# A helical minibinder for a bacterial DNA ligase

The binder covers a surface of an ATP-dependent DNA ligase from Acidobacteriota where a helix lies beside short strands and loops, mixing nonpolar and charged side chains. The binder has 64 residues and two helices. Every structure and binding outcome here comes from computation, not from measurement.

Target sequence: MIPSEPIPFTSPMECRQVNRLPDGPDWVYELKLDGYRAQAIRDDARVRLLSRNGNDFSRKFPQVFAALKEALPRRTAVDGELVAFDDTGRLSFNAMQNATAKTNVVFFVFDVLIHRGKDVTGLTLRERTLLLQSAFTASDRVQHSEQFDGPASRFVTAVRKMGGEGVVAKRLSSVYEAGRRSGAWAKLRLNMGQEFVIGGFTPGSNGIDALVVGFYDGKKLMYAARVRAGLIPATRQELHSRLKPLVTEVCPFANLPEATSGRWGQGLTAAKMKQCTWVKPRLVANCEFLEWTDSNHVRHIKFVALRDDKKALDVARE

Starting binder: MDDPLVKYLDNILEQLKELIKELKDDGDDDDSDVLYVLKAMYRWMKRFLKNFLKELKKKKKKKK

The two are predicted to dock like this:
């Protein structure tokens, strides 16, 4: 018997980020799970688990890889998201970065590319979703993703109430557009925003380089992040003039120094604390960020504005 | 079970059940559409948990 040609990697279809989800009868909605995009391919006997760039993921996610040997029929390719879960029941980007044999990872499959040896990327999403129901055998580590009906606002509200990080809208009449970001798939981030207390800064041109911010847990000020994004030169000058009279020698944060920097690279060790100028924790900043980490830090934080109408002691993790 | 993924699914299911109960108790008509989606998510997660527990039982028997 002559071996069949290996199934090629298909460049993943991408979501366009939007400020408002598309709505109407040609749209379905999915929970956006933050993890690593992955494509699972079974040729005849061989299984491959590939990253968004086509790199091998099998050694990094061995439990998923092993489950795919049972889950995928021959001549099948599927598209999905690898997601890590922590032991508190929350989605955990930290756990995904620590993806080892101990990390609980599930592959959520949301599309089929090759079905029973046929390229189905030219079919509509509606048709591919029907094929997907029988395209693989679900197991503990390989699961179907779920689609939800509109209206979009109903789905967005429900996801916000359960604390979800984002939502995806997909056009049912669309084909699989390999490597494209046309808007046939759209994502809405449910980005978080809250106030933080300024407890320090690093010096730089225009007076400051970055703010050191936190929040109160009872009477203790807890470090959350260094904030550089959102600071323009005029804002840096204004902030420096407001912070300069508050300078103090005592670090106001109860949880510094950290023993090591976190995986996010923004923890404050004793060595990095020497670079900080501490301030009395009186000024409040409104910030936007992607998510909280396991260590009570925030990812991708940016400064929005000073908040003169809020007392620092009232600023807690919301 | 001590499995972290089982703990995750149990926590999500309980949080969804509590949220659904809170919205029913409020009696707000605007909440009925949100309740529809939350109940659908609950059923999906419950199916996921059932499948996961079924596979764990298979792995325990195979280990013997």
């Amino acid at each position: 018997m002559i071996p069949s040609e290996p199934i090629p990697f298909t460049s993943p279809m991408e979501c366009r980020q939007v400020n408002r989800l598309p709505d109407g009868p040609d749209w379905v909605y999915e929970l956006k799970l933050d993890g690593y995009r992955a494509q699972a391919i079974r040729d005849d006997a061989r299984v491959r688990l590939l990253s968004r760039n086509g790199n091998d993921f099998s050694r990094k996610f061995p439990q998923v890889f092993a489950a795919l040997k049972e889950a995928l029929p021959r001549r099948t390719a599927v598209d999905g998201e690898l997601v890590a879960f922590d032991d508190t029941g929350r989605l955990s980007f930290n756990a995904m970065q620590n993806a080892t044999a101990k990390t609980n990872v599930v592959f959520f499959v949301f599309d089929v590319l090759i079905h029973r040896g046929k390229d189905v990327t030219g079919l509509t999403l509606r048709e591919r979703t029907l094929l997907l129901q029988s395209a693989f055998t679900a197991s503990d580590r390989v699961q179907h993703s779920e689609q939800f009906d509109g209206p979009a606002s109903r789905f967005v509200t429900a996801v916000r109430k359960m604390g979800g990080e984002g939502v995806v809208a997909k056009r049912l009449s669309s084909v699989y557009e390999a490597g494209r970001r046309s808007g046939a798939w759209a994502k809405l981030r449910l980005n978080m925003g809250q106030e933080f207390v300024i407890g320090g800064f690093t010096p730089g041109s225009n007076g400051i380089d970055a703010l050191v911010v936190g929040f109160y847990d009872g009477k203790k000020l807890m470090y959350a992040a260094r904030v550089r994004a959102g600071l323009i030169p005029a804002t840096r000058q204004e902030l420096h003039s407001r912070l300069k009279p508050l300078v103090t020698e005592v670090c106001p944060f109860a949880n510094l120094p950290e023993a090591t920097s976190g995986r996010w690279g923004q923890g404050l060790t004793a060595a990095k604390m020497k670079q900080c100028t501490w301030v009395k924790p009186r000024l409040v900043a409104n910030c936007e960020f992607l998510e909280w980490t396991d260590s009570n830090h925030v990812r991708h934080i940016k400064f929005v504005a000073l908040r003169d109408d809020k007392k620092a002691l009232d600023v807690a993790r919301e | 079970m001590d499995d972290p993924l089982v703990k995750y699914l149990d926590n999500i299911l309980e949080q969804l059940k509590e949220l659904i109960k809170e919205l029913k108790d409020d009696g707000d008509d605007d909440d009925s559409d949100v309740l529809y989606v939350l109940k659908a998510m609950y059923r999906w997660m419950k199916r996921f948990l059932k499948n996961f527990l079924k596979e764990l039982k298979k792995k325990k028997k195979k280990k013997k």

Each mutant is built on the best design so far, the incumbent, and compared with it.

## The target's Asp140 loop and adjoining strand

The first mutant changes glutamate 55 to threonine in binder helix 2. Our model suggests that this enhances recognition of the target. The starting binder cannot be placed reliably, whereas Thr55 rests against target Asp140 and hydrogen bonds to its backbone. Removing a negative charge beside that aspartate plausibly helps. Thr55 is kept.

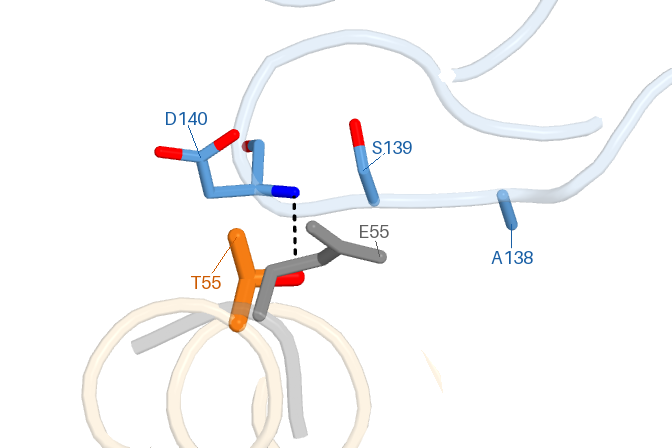
Glutamate 55 to threonine near Ala138, Ser139 and Asp140, with the old side chain gray, the new one orange and target residues blue. Here and below, any dashes link polar atoms that lie close in one sampled model; some don't hold up in repeat predictions, and the text doesn't count them.

With asparagine 11 to arginine in helix 1, plus tryptophan 44 to tyrosine and phenylalanine 48 to valine in helix 2, predicted binding comes out stronger than for the incumbent. Position 11 shifts from grazing target Thr88 to grazing Gly89 and Arg90. Tyr44 preserves the hydrogen bond to the His144 backbone and exchanges Phe108 for Phe148. Val48 gives up Phe85, Val106 and Phe108 but stays against Gln143, adding a backbone hydrogen bond. Smaller side chains may let the helix settle better, though the credit cannot be divided. All three carry forward.

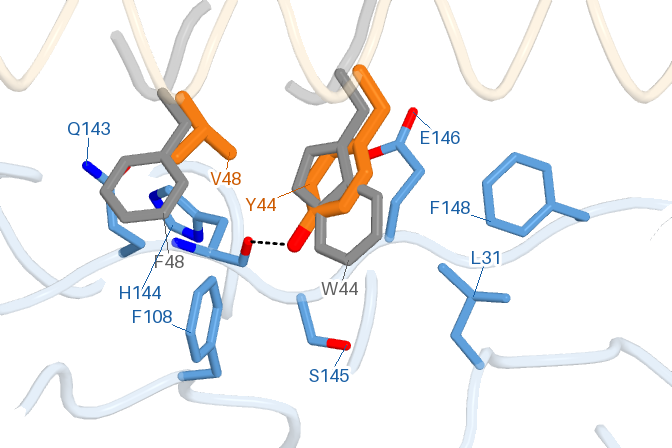
Tryptophan 44 to tyrosine and phenylalanine 48 to valine, with target Phe108, Gln143, His144, Glu146 and Phe148.

The next mutant combines proline 4 to alanine, lysine 7 to glutamate and phenylalanine 52 to leucine. Its predicted affinity decreases sharply. Ala4 only brushes target Asn104, and Glu7 loses the lysine's hold on Thr88 and the Asp87 backbone, perhaps repelled by that acidic loop. Leu52 still meets Asp140, but binder Thr55 loses its hydrogen bond there. The incumbent stays.

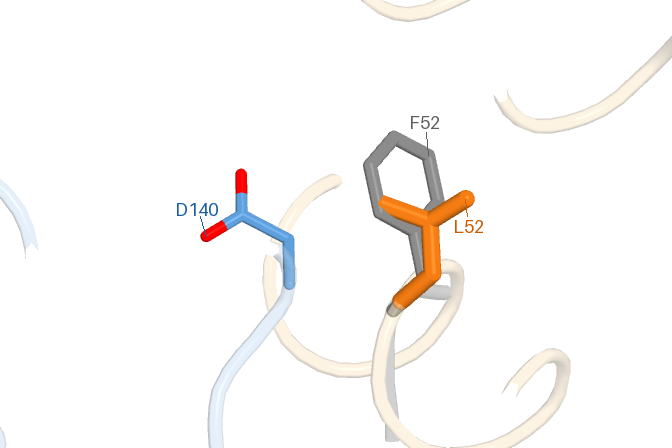
Phenylalanine 52 to leucine beside target Asp140, with the old binder laid onto the new pose.

With proline 4, valine 48 and phenylalanine 52 all changed to histidine, modelled binding is greatly reduced. These residues had rested against target Asn104, Gln143 and Asp140, respectively, and the mutant has no dependable placement. Polar imidazole rings may substitute poorly for nonpolar packing.

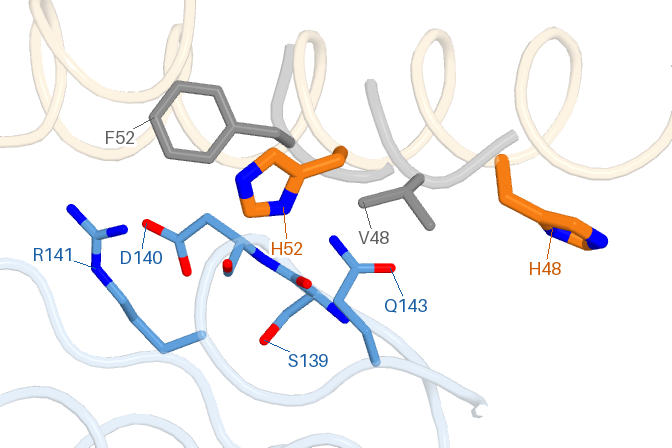
Valine 48 and phenylalanine 52 to histidine near target Asp140 and Gln143, with the mutant laid onto the earlier pose.

## The target helix around Arg154 and Lys161

Our model suggests that aspartate 31 to glutamate, in helix 2, does not appreciably affect recognition. Asp31 has no stable partner, and the longer glutamate just reaches target Lys161, apparently too lightly to matter. Asp31 remains.

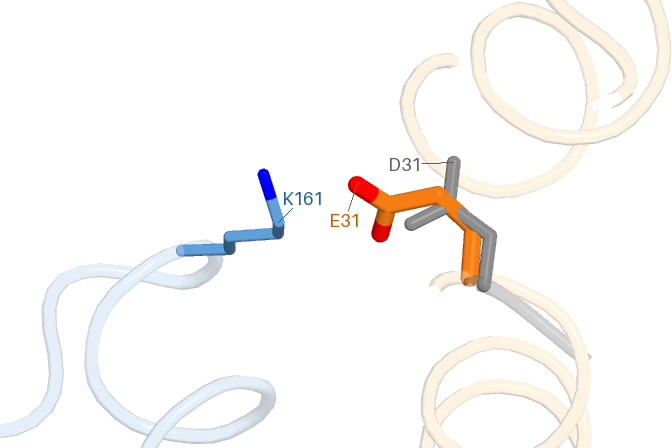
Aspartate 31 to glutamate near target Lys161.

With aspartate 31 to asparagine, aspartate 33 to threonine and valine 48 to histidine, computed binding comes out far weaker, and the pose becomes uncertain. Asp33 had lain against target Arg154, where a negative charge should be welcome. His48 again replaces the valine beside Gln143, making it a suspect, although it is never tested alone.

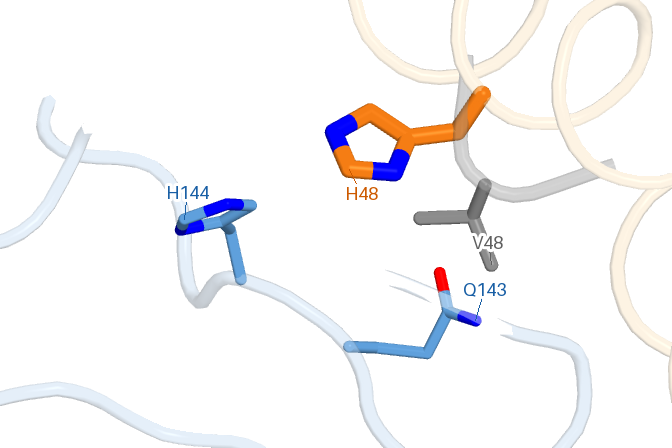
Valine 48 to histidine beside target Gln143 and His144.

For leucine 5 to alanine, aspartate 30 to tryptophan and tyrosine 44 to aspartate, predicted affinity falls steeply. No reliable complex emerges. Leu5 had covered target Phe85 and Val106, Asp30 had formed a salt bridge with Arg154, and Tyr44 had lain along Ser145, Glu146 and Phe148. Lost nonpolar surface, a lost charge pair or a new acid beside Glu146 could each be responsible.

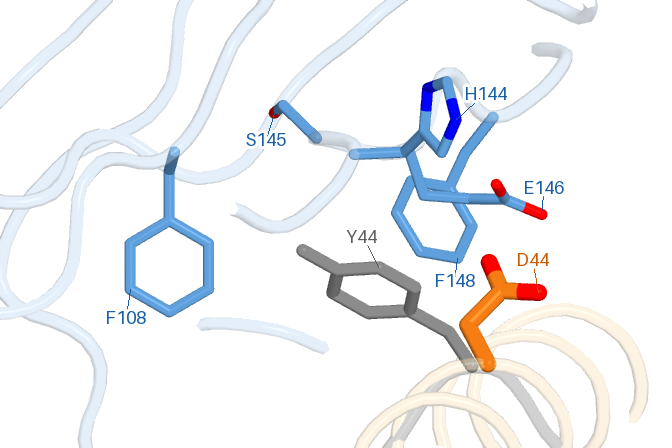
Tyrosine 44 to aspartate near target His144, Glu146 and Phe148, with the mutant laid onto the earlier pose.

With leucine 19 to methionine, aspartate 30 to isoleucine and arginine 47 to histidine applied, binding is expected to be much reduced. The binder's position is again unresolved. Leu19 had nestled against target Lys161 and Met162. The other mutations remove salt bridges, Asp30 with Arg154 and Arg47 with Glu146, which may cost more than the conservative methionine swap.

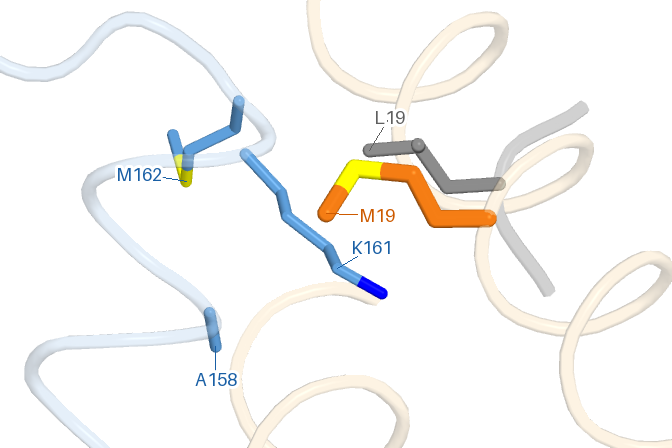
Leucine 19 to methionine beside target Ala158, Lys161 and Met162.

## The target's Ala138 edge and Met162 patch

Our model suggests that asparagine 51 to isoleucine, in helix 2, improves recognition. Asn51 had hydrogen bonded to target Gln143, while Ile51 leans on Ala138 and Ser139. Covering these small residues with a branched hydrocarbon seems worth more than the hydrogen bond, which water can also supply. This mutant becomes the incumbent.

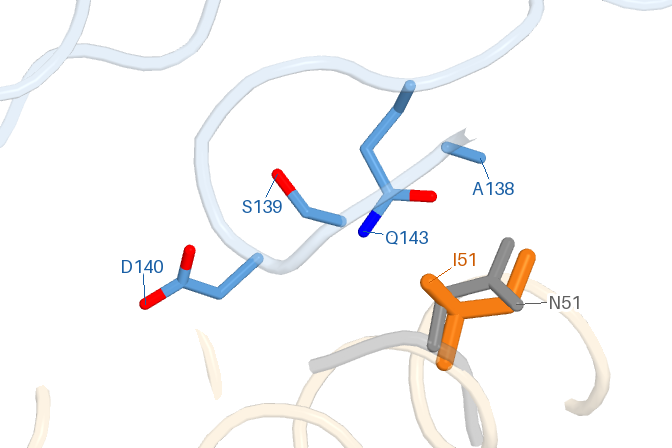
Asparagine 51 to isoleucine among target Ala138, Ser139, Asp140 and Gln143.

With leucine 16 to arginine, in helix 1, predicted binding comes out far weaker. Leu16 sits against target Met162, and this mutation alone leaves the binder without a credible pose. Burying a charge there is probably costly, and it may also disturb packing between the binder's helices. Leu16 stays.

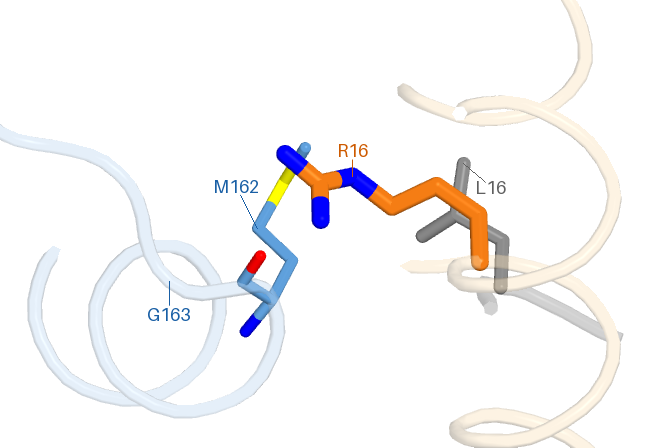
Leucine 16 to arginine near target Met162 and Gly163, with the mutant laid onto the earlier pose.

For glutamate 22 to arginine, leucine 23 to methionine and lysine 59 to aspartate, computed affinity drops greatly, and no trustworthy pose remains. Glu22 had no lasting partner, and Leu23 only skimmed target Lys161. Lys59, however, formed a salt bridge with target Asp140, so reversing its charge is the likeliest explanation.

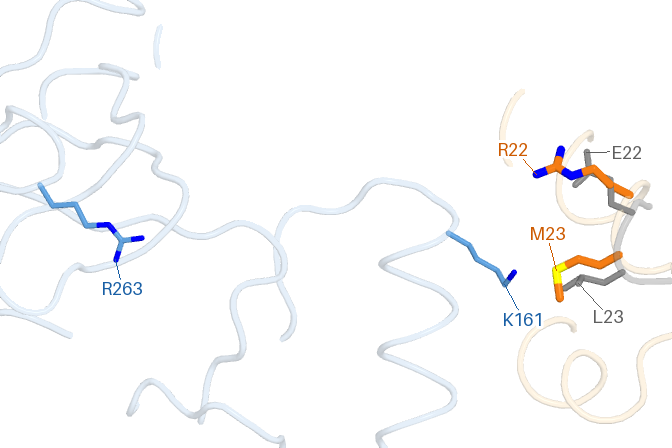
Leucine 23 to methionine and glutamate 22 to arginine, with target Lys161 and Arg263.

With leucine 38 to isoleucine applied in helix 2, modelled binding is maintained. Both isomers contact target Ala158, suggesting that either shape fits, although binder Pro4 slips from Asn104. The incumbent keeps Leu38.

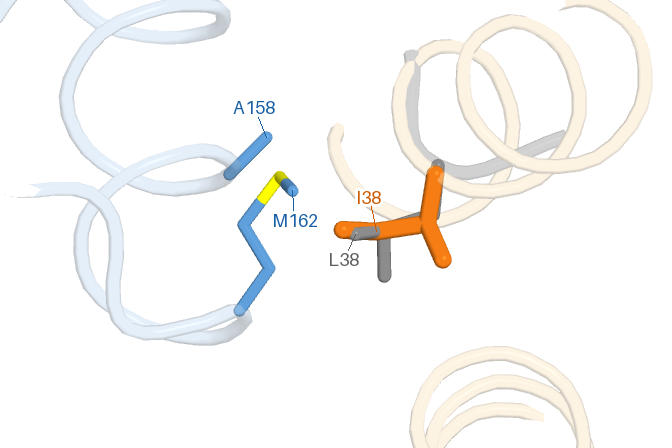
Leucine 38 to isoleucine beside target Ala158 and Met162.

## The target's aromatic patches and the periphery

Our model suggests that leucine 5 to phenylalanine, valine 37 to alanine and lysine 58 to arginine together enhance recognition. In the incumbent, Leu5 reaches only target Phe85. Phe5 also reaches Val106, Phe108 and Gln143, the patch binder Phe48 once occupied. Ala37 retains Phe155 and trades Ala158 for Arg154, while position 58 has no steady partner either way. Binder Asp3 gains a hydrogen bond to Asn104, and Ile12 meets Met162. The aromatic ring is a plausible but unisolated contributor. All three mutations are adopted.

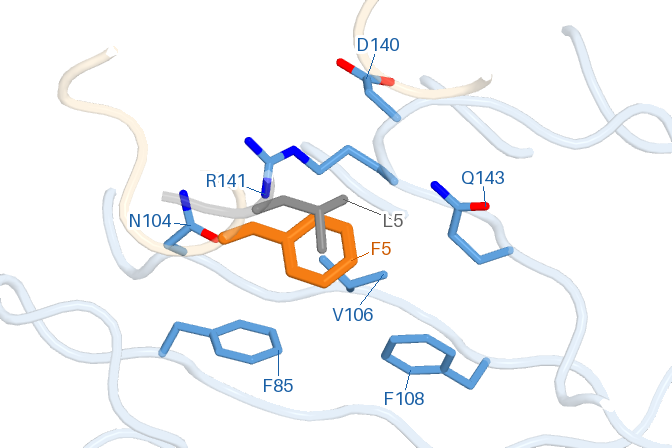
Leucine 5 to phenylalanine among target Phe85, Val106, Phe108 and Gln143.

With tyrosine 36 to glutamate, tyrosine 44 to leucine and isoleucine 51 to valine, predicted binding comes out much weaker, with no settled pose. Tyr36 had only grazed target Arg154. Leucine lacks the ring and hydroxyl that Tyr44 offered to Glu146, Phe148 and the His144 backbone, and valine may cover Ala138 and Ser139 less fully.

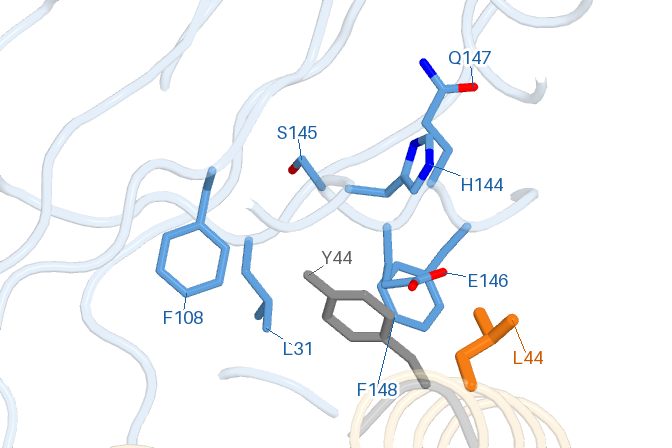
Tyrosine 44 to leucine near target His144, Glu146 and Phe148.

For aspartate 26 to lysine, in helix 1, predicted affinity is maintained. Neither residue engages the target consistently, which probably explains why reversing the charge matters so little. Asp26 remains.

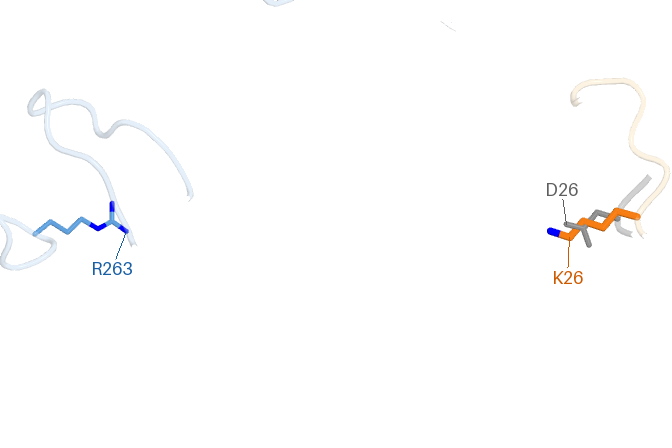
Aspartate 26 to lysine, with target Arg263.

## What the target wants

The best design carries Phe5, Arg11, Ala37, Tyr44, Val48, Ile51, Thr55 and Arg58. It has a confidently modelled interface and is predicted to bind far better than the start.

Final binder: MDDPFVKYLDRILEQLKELIKELKDDGDDDDSDVLYALKAMYRYMKRVLKIFLKTLKRKKKKKK

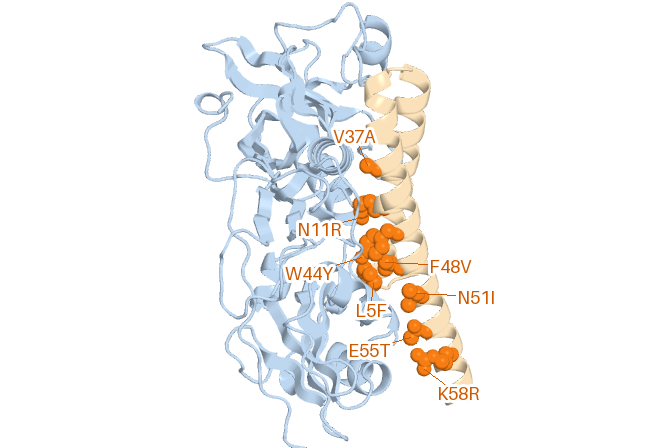
The final complex, with the target pale blue, the binder pale orange and side chains that differ from the start as orange spheres.

The predictions favor nonpolar binder residues over the center of the site: phenylalanine at 5 for target Phe85, Val106 and Phe108, and Ile12, Leu16, Leu19 and Met41 around target Met162. Either leucine or isoleucine suits position 38. Along the target's strand and loop, they favor a hydrogen-bonding aromatic at 44, compact valine at 48, isoleucine at 51 and neutral threonine at 55. At the rim, binder Arg47 and Lys59 complement target Glu146 and Asp140.

The clearest thing to avoid is arginine at binder position 16. Acids at 7, 44 or 59, histidine at 48 and large nonpolar residues at 30 also look unfavorable, though only as parts of combined mutants.